Researcher: The target is a Sel1 repeat family protein from Skeletonema marinoi, possibly just one domain of it: MKATARSAACRLLEEAAIAGHPQARYNLAGYEWRNERFDRAVKHWIIAANLGYDDSIQRLKESYKDGLVSKEDFAGALRAHQAAIDATKSPQREAAEKYLAKNAHRIIYN

The starting binder is this nanobody: EVQLVESGGGVVQPGGSLRLSCVASRITRPLSLMAWYRQTPGNQRDWLATINRKGKTSYADSVKGRFTVSRDNAKNTVYLQMNSLRPEDTALYYCRDIRYDYWGQGTLVTVSS

The two are predicted to dock like this:
């Protein structure tokens, strides 16, 4: 029963990761890590970082300090992560986010 | 829970060799991703070498070619063979299971004439 449930969860994570979901990719890395596939885990954290997922950067920083990812690959992931974040922000979207955050209580009560 | 104990440290002349051992006790699960680190006063621990359960190794550039990590899974032991030792290799040496974040207490290596 447990082996079957873990296999189904693994397949679901793999399908979501193939579809490009950053959090699913990050969670797949955690699954690979728990199953002692450390090289695969690092590769998935890099892919998630390339998609802009912040928690992947912390895992890669720890991995770099522990010799599990090269300096070149870590630096590349940092650059790709920043580019992905920049690509999802715009001045109009940031202004709207600031407006909504500043005025959230008025929207609710008015 | 797992207890890691390093041994084999000591005083050696430049160019000499030492073999460190890291023995695990109180094992409730197999050793996983094992690594060696060293620390000098006032600095953070520096990673030196890693060996996974299947014996695949990797090394920091500063020790590549001089240090060799190996393991004996039947004895729950990991080794660090240190050759061509230099004064800058003087440090407290630690082993760690990276997957579970277990650390040993360290063993002192002094390289001096």
């Amino acid at each position: 029963m447990k082996a079957t449930a873990r296999s189904a969860a693994c397949r679901l994570l793999e399908e979501a990761a193939i579809a490009g979901h950053p959090q699913a990719r990050y969670n797949l890395a955690g699954y690979e890590w728990r199953n002692e596939r450390f090289d695969r885990a690092v590769k998935h954290w890099i892919i998630a970082a390339n998609l802009g997922y912040d928690d992947s950067i912390q895992r890669l920083k720890e991995s770099y300090k522990d010799g599990l990812v090269s300096k070149e690959d870590f630096a590349g992931a940092l650059r790709a992560h920043q580019a992905a974040i920049d690509a999802t922000k715009s001045p109009q979207r940031e202004a709207a986010e600031k407006y909504l955050a500043k005025n959230a209580h008025r929207i609710i009560y008015n | 829970e797992v207890q890691l104990v390093e041994s084999g440290g000591g005083v050696v002349q430049p160019g000499g060799s030492l073999r460190l051992s890291c023995v695990a006790s109180r094992i409730t699960r197999p050793l996983s991703l094992m690594a060696w680190y060293r620390q000098t006063p006032g600095n953070q621990r520096d990673w030196l070498a890693t060996i996974n359960r299947k014996g695949k190794t990797s090394y920091a550039d500063s020790v590549k070619g001089r240090f060799t990590v190996s393991r004996d899974n039947a004895k729950n032991t990991v080794y660090l063979q240190m050759n061509s030792l230099r004064p800058e290799d003087t440090a407290l040496y630690y082993c760690r299971d990276i997957r579970y974040d277990y650390w040993g207490q360290g063993t002192l290596v002094t390289v001096s004439s």

How does it sit?

Modeller: All structures and binding outcomes here are computed, not measured. Numbering runs sequentially along each chain, not by an antibody scheme.

In the nanobody's CDR1, Ser32 hydrogen-bonds to target Glu36, and Leu33 rests against target Phe38 and Leu68. In CDR2, Arg53 and Lys56 form salt bridges with target Glu36 and Asp39, respectively. Framework Tyr37 and Trp47 hydrogen-bond to target Asp66, which also pairs with CDR3's Arg96. Further along CDR3, Ile98 meets target Trp33, while Arg99 hydrogen-bonds to the backbone of target Arg34 and lies against Arg34, Glu36 and Phe38.

Researcher: What do the binder mutations S58A and R99P do to the interaction?

Modeller: They are predicted to loosen it. Ser58, in CDR2, only grazed target Gly67, whereas proline at 99 removes a long, positive side chain and stiffens CDR3. That may be the costlier change, but the step doesn't separate them, and no reliable pose emerges.

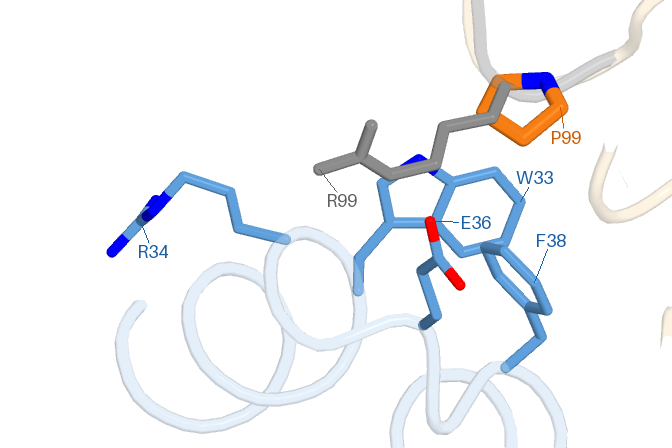
R99P near target Trp33, Arg34, Glu36 and Phe38, with the old side chain gray, the new one orange and target residues blue. These views use one predicted model apiece and draw its polar contacts as dashes; a bond that most other predictions lack is treated as absent in the text.

Researcher: Could S32F boost affinity?

Modeller: No, predicted binding falls sharply. Phenylalanine lacks the hydroxyl that serine offers target Glu36 and needs much more room. Either could matter, though the variant cannot be placed with confidence.

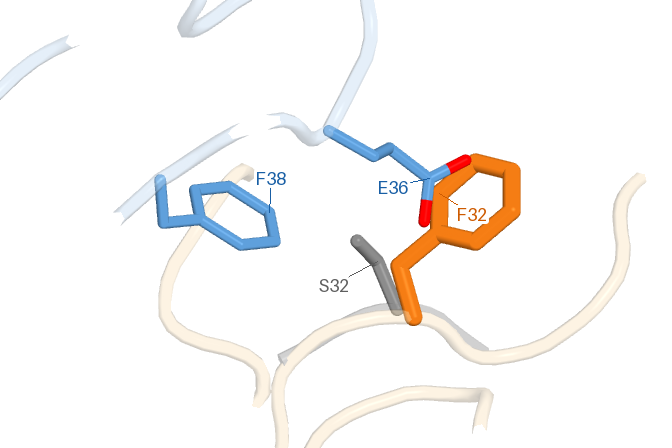
S32F laid onto the earlier design's pose, beside target Glu36 and Phe38.

Researcher: Do L33Y and R99K strengthen the binder's hold?

Modeller: No, modelled binding gets much weaker. Tyrosine puts a larger ring with a polar tip where leucine met target Phe38 and Leu68, while lysine keeps the charge at 99. The pose is uncertain, and neither mutation can be blamed alone.

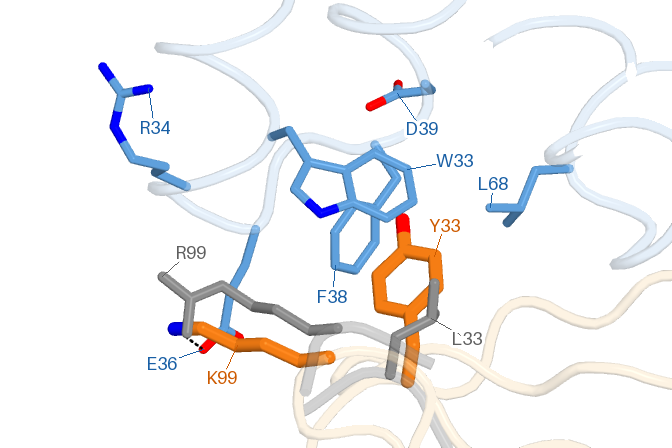
R99K and L33Y with target Trp33, Arg34, Glu36, Phe38, Asp39 and Leu68.

Researcher: With S32K and R99W, is binding increased, decreased or unchanged?

Modeller: Decreased, by prediction. Both positions border target Glu36; one trades a small hydroxyl for a long cation, the other a cation for a bulky ring. Without a dependable pose, the cause stays open.

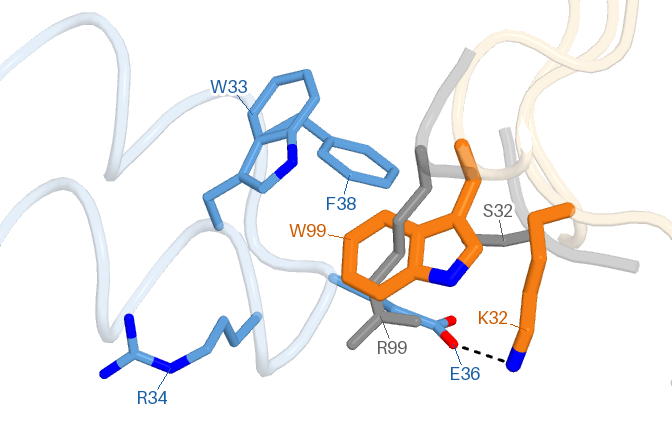
R99W and S32K near target Trp33, Arg34, Glu36 and Phe38.

Researcher: What does R99I do?

Modeller: It is predicted to loosen the interaction greatly. No trustworthy pose results, but isoleucine is short, branched and uncharged, so it probably cannot reproduce arginine's reach across target Arg34, Glu36 and Phe38.

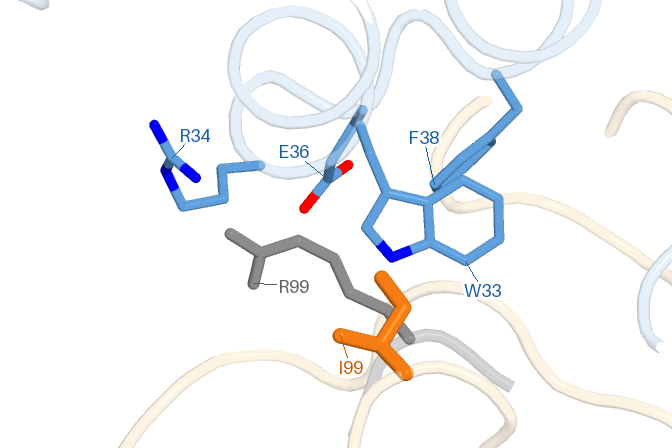
R99I beside target Trp33, Arg34, Glu36 and Phe38.

Researcher: Could S58N with D101N boost affinity?

Modeller: Yes, predicted binding improves, and this becomes the current lead. The contacts don't explain it: Asn58 still only brushes target Gly67, CDR3 position 101 has no lasting contact before or after, and binder Arg99 stops leaning on target Glu36. Shedding a negative charge might suit this acidic site, but neither mutation is isolated.

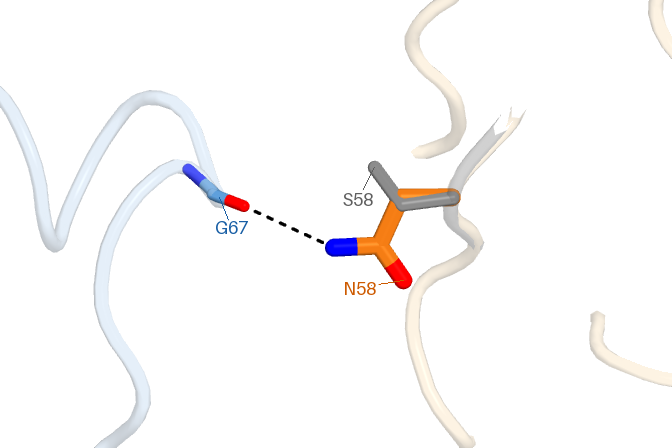
S58N next to target Gly67.

Researcher: Does R99K alone strengthen that lead's hold?

Modeller: Yes, modelled binding strengthens, and Lys99 joins the current lead. It keeps arginine's hydrogen bond to the target Arg34 backbone and its contacts with Arg34 and Phe38. It leaves target Trp33 but lies against Glu36 and forms a salt bridge with it, the likely source of the gain. This casts suspicion on L33Y in the earlier pair, although the background differed.

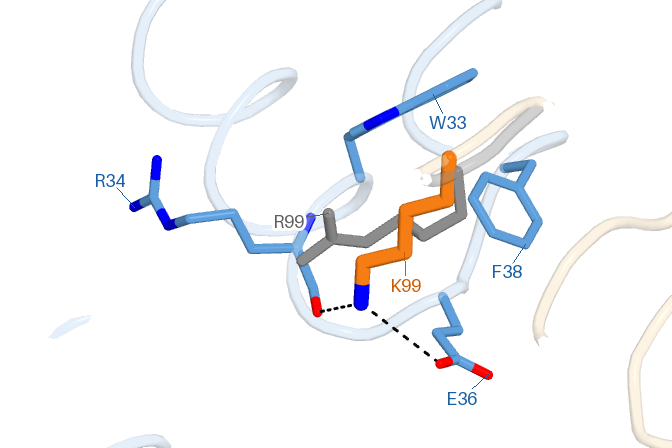
R99K among target Trp33, Arg34, Glu36 and Phe38.

Researcher: How would you classify L33T with T50F?

Modeller: As a large predicted decrease. Thr33 keeps target Phe38 but loses Leu68. In CDR2, Thr50 scarcely reached target Asp66, and Phe50 now meets Leu68. Binder Ile98 picks up target Phe38 as Lys99 loses it, and Ser32's bond to target Glu36 breaks. The rearranged nonpolar contacts apparently don't make up for the losses.

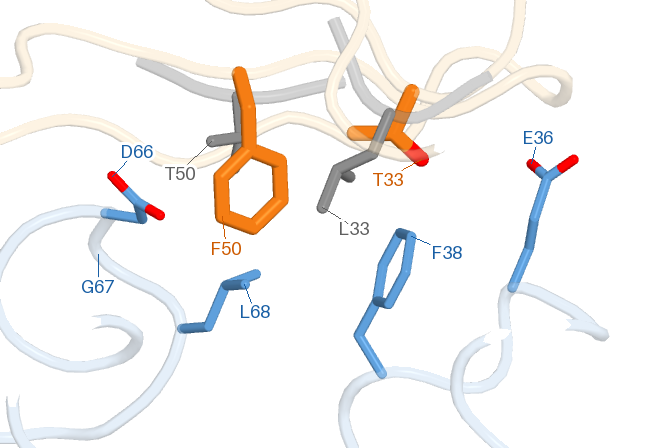
L33T and T50F with target Glu36, Phe38, Asp66, Gly67 and Leu68.

Researcher: What does L33A do to the interaction?

Modeller: It loosens it greatly in the prediction, leaving no convincing pose. A lone methyl group presumably cannot span target Phe38 and Leu68 as leucine does.

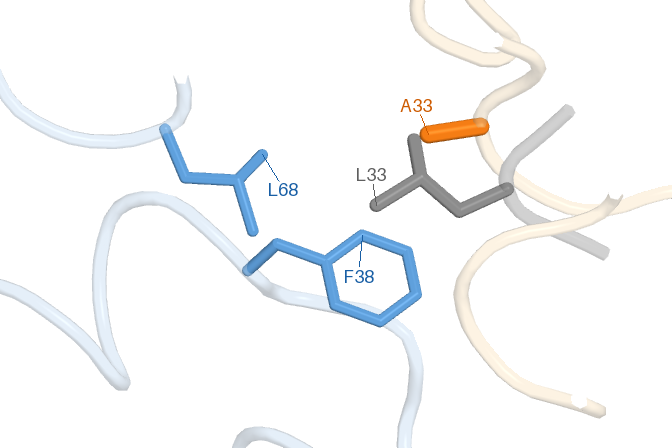
L33A facing target Phe38 and Leu68.

Researcher: Could L33D boost affinity?

Modeller: No, expected binding drops steeply, again without a settled pose. Aspartate would bring a charge against nonpolar target Phe38 and Leu68, probably an expensive place to shed its water.

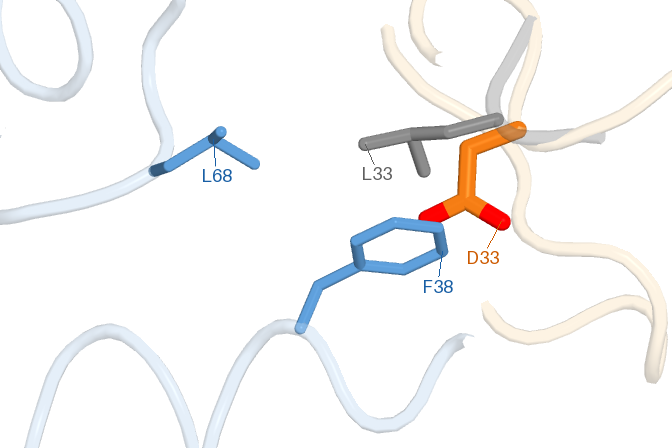
L33D laid onto the earlier design's pose, near target Phe38 and Leu68.

Researcher: Do K99Y and N101D strengthen the hold?

Modeller: No, predicted binding gets weaker. Tyr99 keeps the backbone hydrogen bond and lysine's neighbours, and adds target Trp33, but cannot form the salt bridge to Glu36. Asp101 restores a negative charge without any persistent contact. Either change in charge could be responsible.

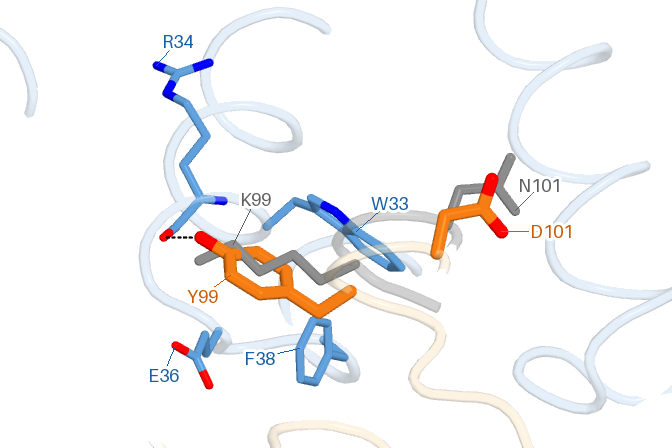
K99Y and N101D, shown with target Trp33, Arg34, Glu36 and Phe38.

Researcher: Is binding increased, decreased or unchanged by L33I with I98L?

Modeller: Decreased, in the model. Ile33 reaches target Phe38 but not Leu68, and Leu98 lies against target Asp66 instead of Trp33. Binder Asn58 gains a hydrogen bond to the target Gly67 backbone. Both swaps preserve size and hydrophobicity, which suggests shape matters at one or both positions.

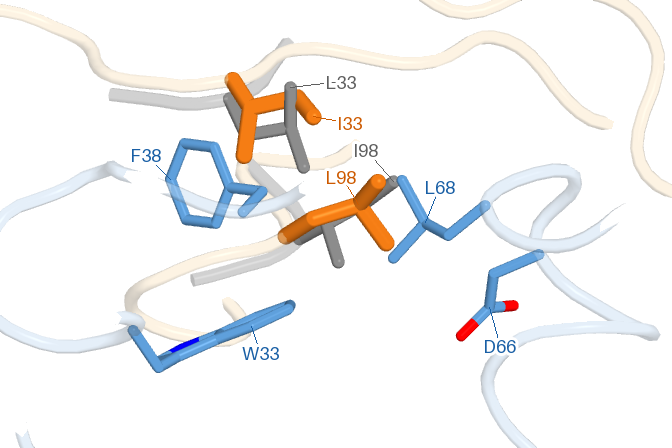
I98L and L33I with target Trp33, Phe38, Asp66 and Leu68.

Researcher: What does T50P do?

Modeller: It is predicted to tighten the interaction, and is carried into the current lead. Where threonine just skimmed target Asp66, proline's compact ring nestles against Gly67 and Leu68. Binder Trp47 loses its hydrogen bond to the target Asp66 backbone but gains contact with Lys65, and binder Asn58 bonds to the target Gly67 backbone. A closer fit along this loop plausibly explains the gain.

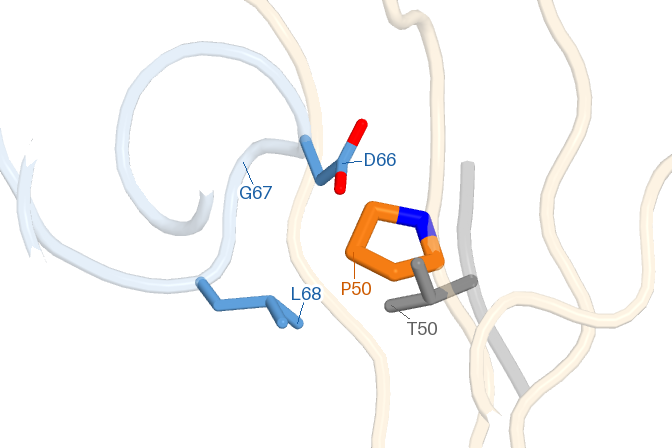
T50P beside target Asp66, Gly67 and Leu68.

Researcher: Could S32N with N58Q boost affinity?

Modeller: No, predicted binding is much reduced. Asn32 keeps the hydrogen bond to target Glu36 and adds contact with Phe38, and Gln58 still bonds to the target Gly67 backbone. However, binder Arg53, Trp47 and Ile98 lose target Glu36, Lys65 and Trp33, respectively. The larger side chains may preserve their own bonds by displacing their neighbours.

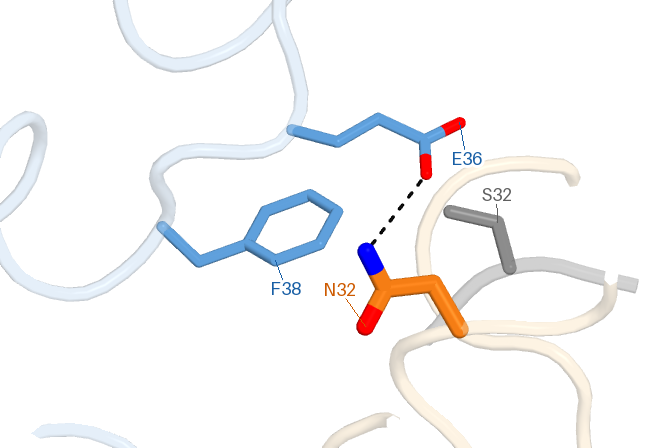
S32N near target Glu36 and Phe38.

Researcher: Does S32T strengthen the hold?

Modeller: No, modelled binding weakens. Threonine touches target Glu36 without serine's hydrogen bond, and binder Lys99 no longer lies against target Arg34 and Glu36. Even one extra methyl seems to crowd this spot.

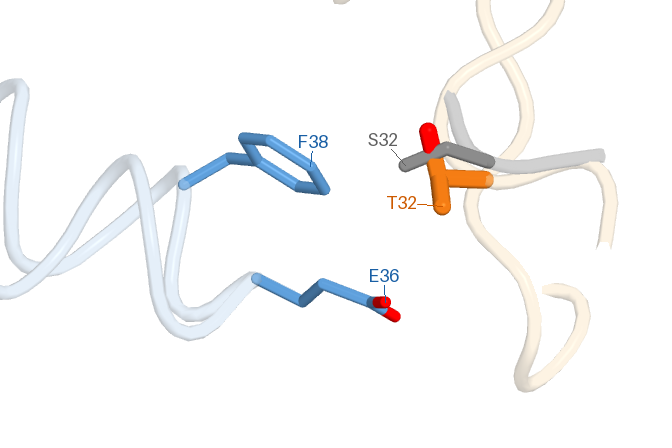
S32T beside target Glu36 and Phe38.

Researcher: How would you classify L33V?

Modeller: Predicted binding is greatly decreased. The shorter valine retains target Phe38 but misses Leu68. Binder Ile98 takes up Leu68 and gives up target Asp66, Ser32 loses its bond to target Glu36, and Lys99 slips off target Arg34. Leucine's reach appears to keep the surrounding contacts aligned.

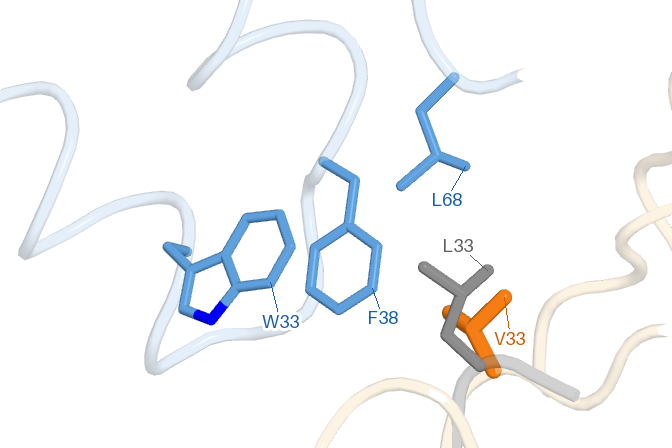
L33V with target Trp33, Phe38 and Leu68.

Researcher: What do L33W and N58L do to the interaction?

Modeller: They are predicted to loosen it severely, and no credible pose emerges. Tryptophan may overfill the space by target Phe38 and Leu68, while leucine's side chain cannot replace asparagine's hydrogen bond to target Gly67. Their shares of the loss are unknown.

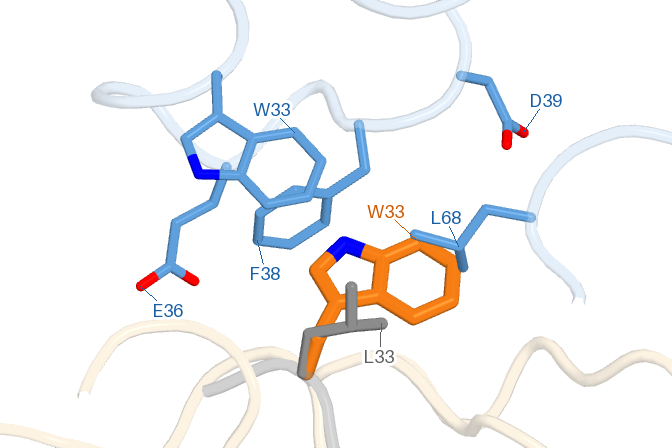
L33W laid onto the earlier design's pose, with target Trp33, Glu36, Phe38, Asp39 and Leu68.

Researcher: Could S32F boost affinity in the current lead?

Modeller: No, predicted binding again falls sharply. This time there is a pose: the ring lies against target Glu36 and Phe38, but serine's hydrogen bond is gone. Binder Arg53 also loses its salt bridge to Glu36, and Ile98 leaves target Asp66. Added bulk seems a poor trade for those interactions.

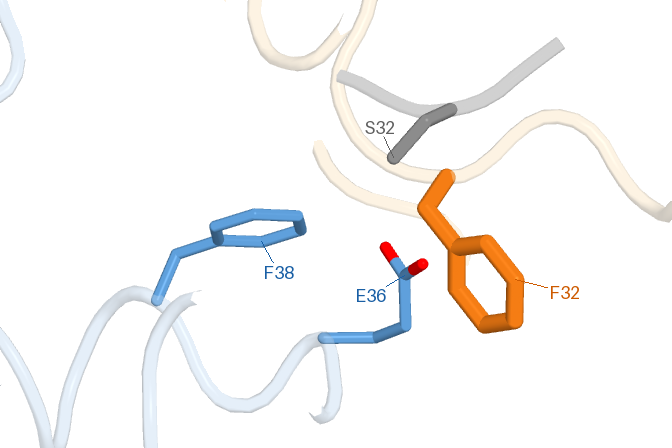
S32F against target Glu36 and Phe38.

Researcher: Which design comes out best, and what does this target want?

Modeller: The best carries T50P, S58N, R99K and D101N, with a confidently modelled interface and far better predicted binding than the start: EVQLVESGGGVVQPGGSLRLSCVASRITRPLSLMAWYRQTPGNQRDWLAPINRKGKTNYADSVKGRFTVSRDNAKNTVYLQMNSLRPEDTALYYCRDIKYNYWGQGTLVTVSS

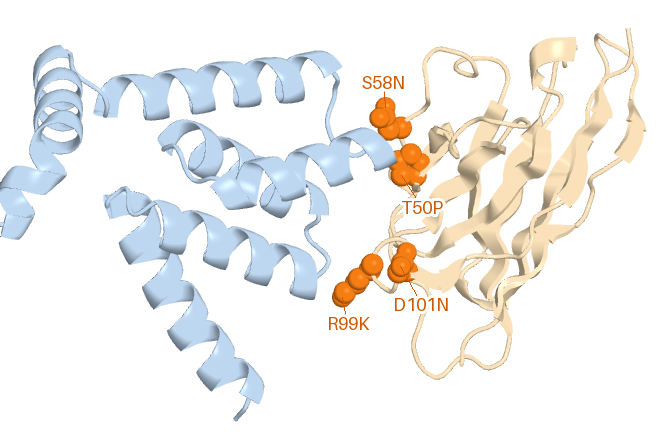
The whole final complex, with the target pale blue, the binder pale orange and side chains that differ from the start as orange spheres.

The predictions favor a nonpolar core ringed by partners for the target's acidic residues. The core wants binder Leu33 spanning target Phe38 and Leu68, and compact Pro50 against target Gly67 and Leu68. Around target Glu36, they favor a small hydrogen-bonding serine at binder position 32 and a flexible, positive lysine at 99.

Binder Asn58 bonds to the target Gly67 backbone and Ile98 covers target Trp33 and Asp66, but these, like Asn101, were only changed in pairs. Binder Tyr37, Trp47 and Arg96 around target Asp66, Arg53 at Glu36 and Lys56 at Asp39 also carry the interface, though alternatives are untested.

The predictions argue against enlarging binder position 32, putting shorter, beta-branched, charged or probably aromatic residues at 33, and giving up the positive charge at 99.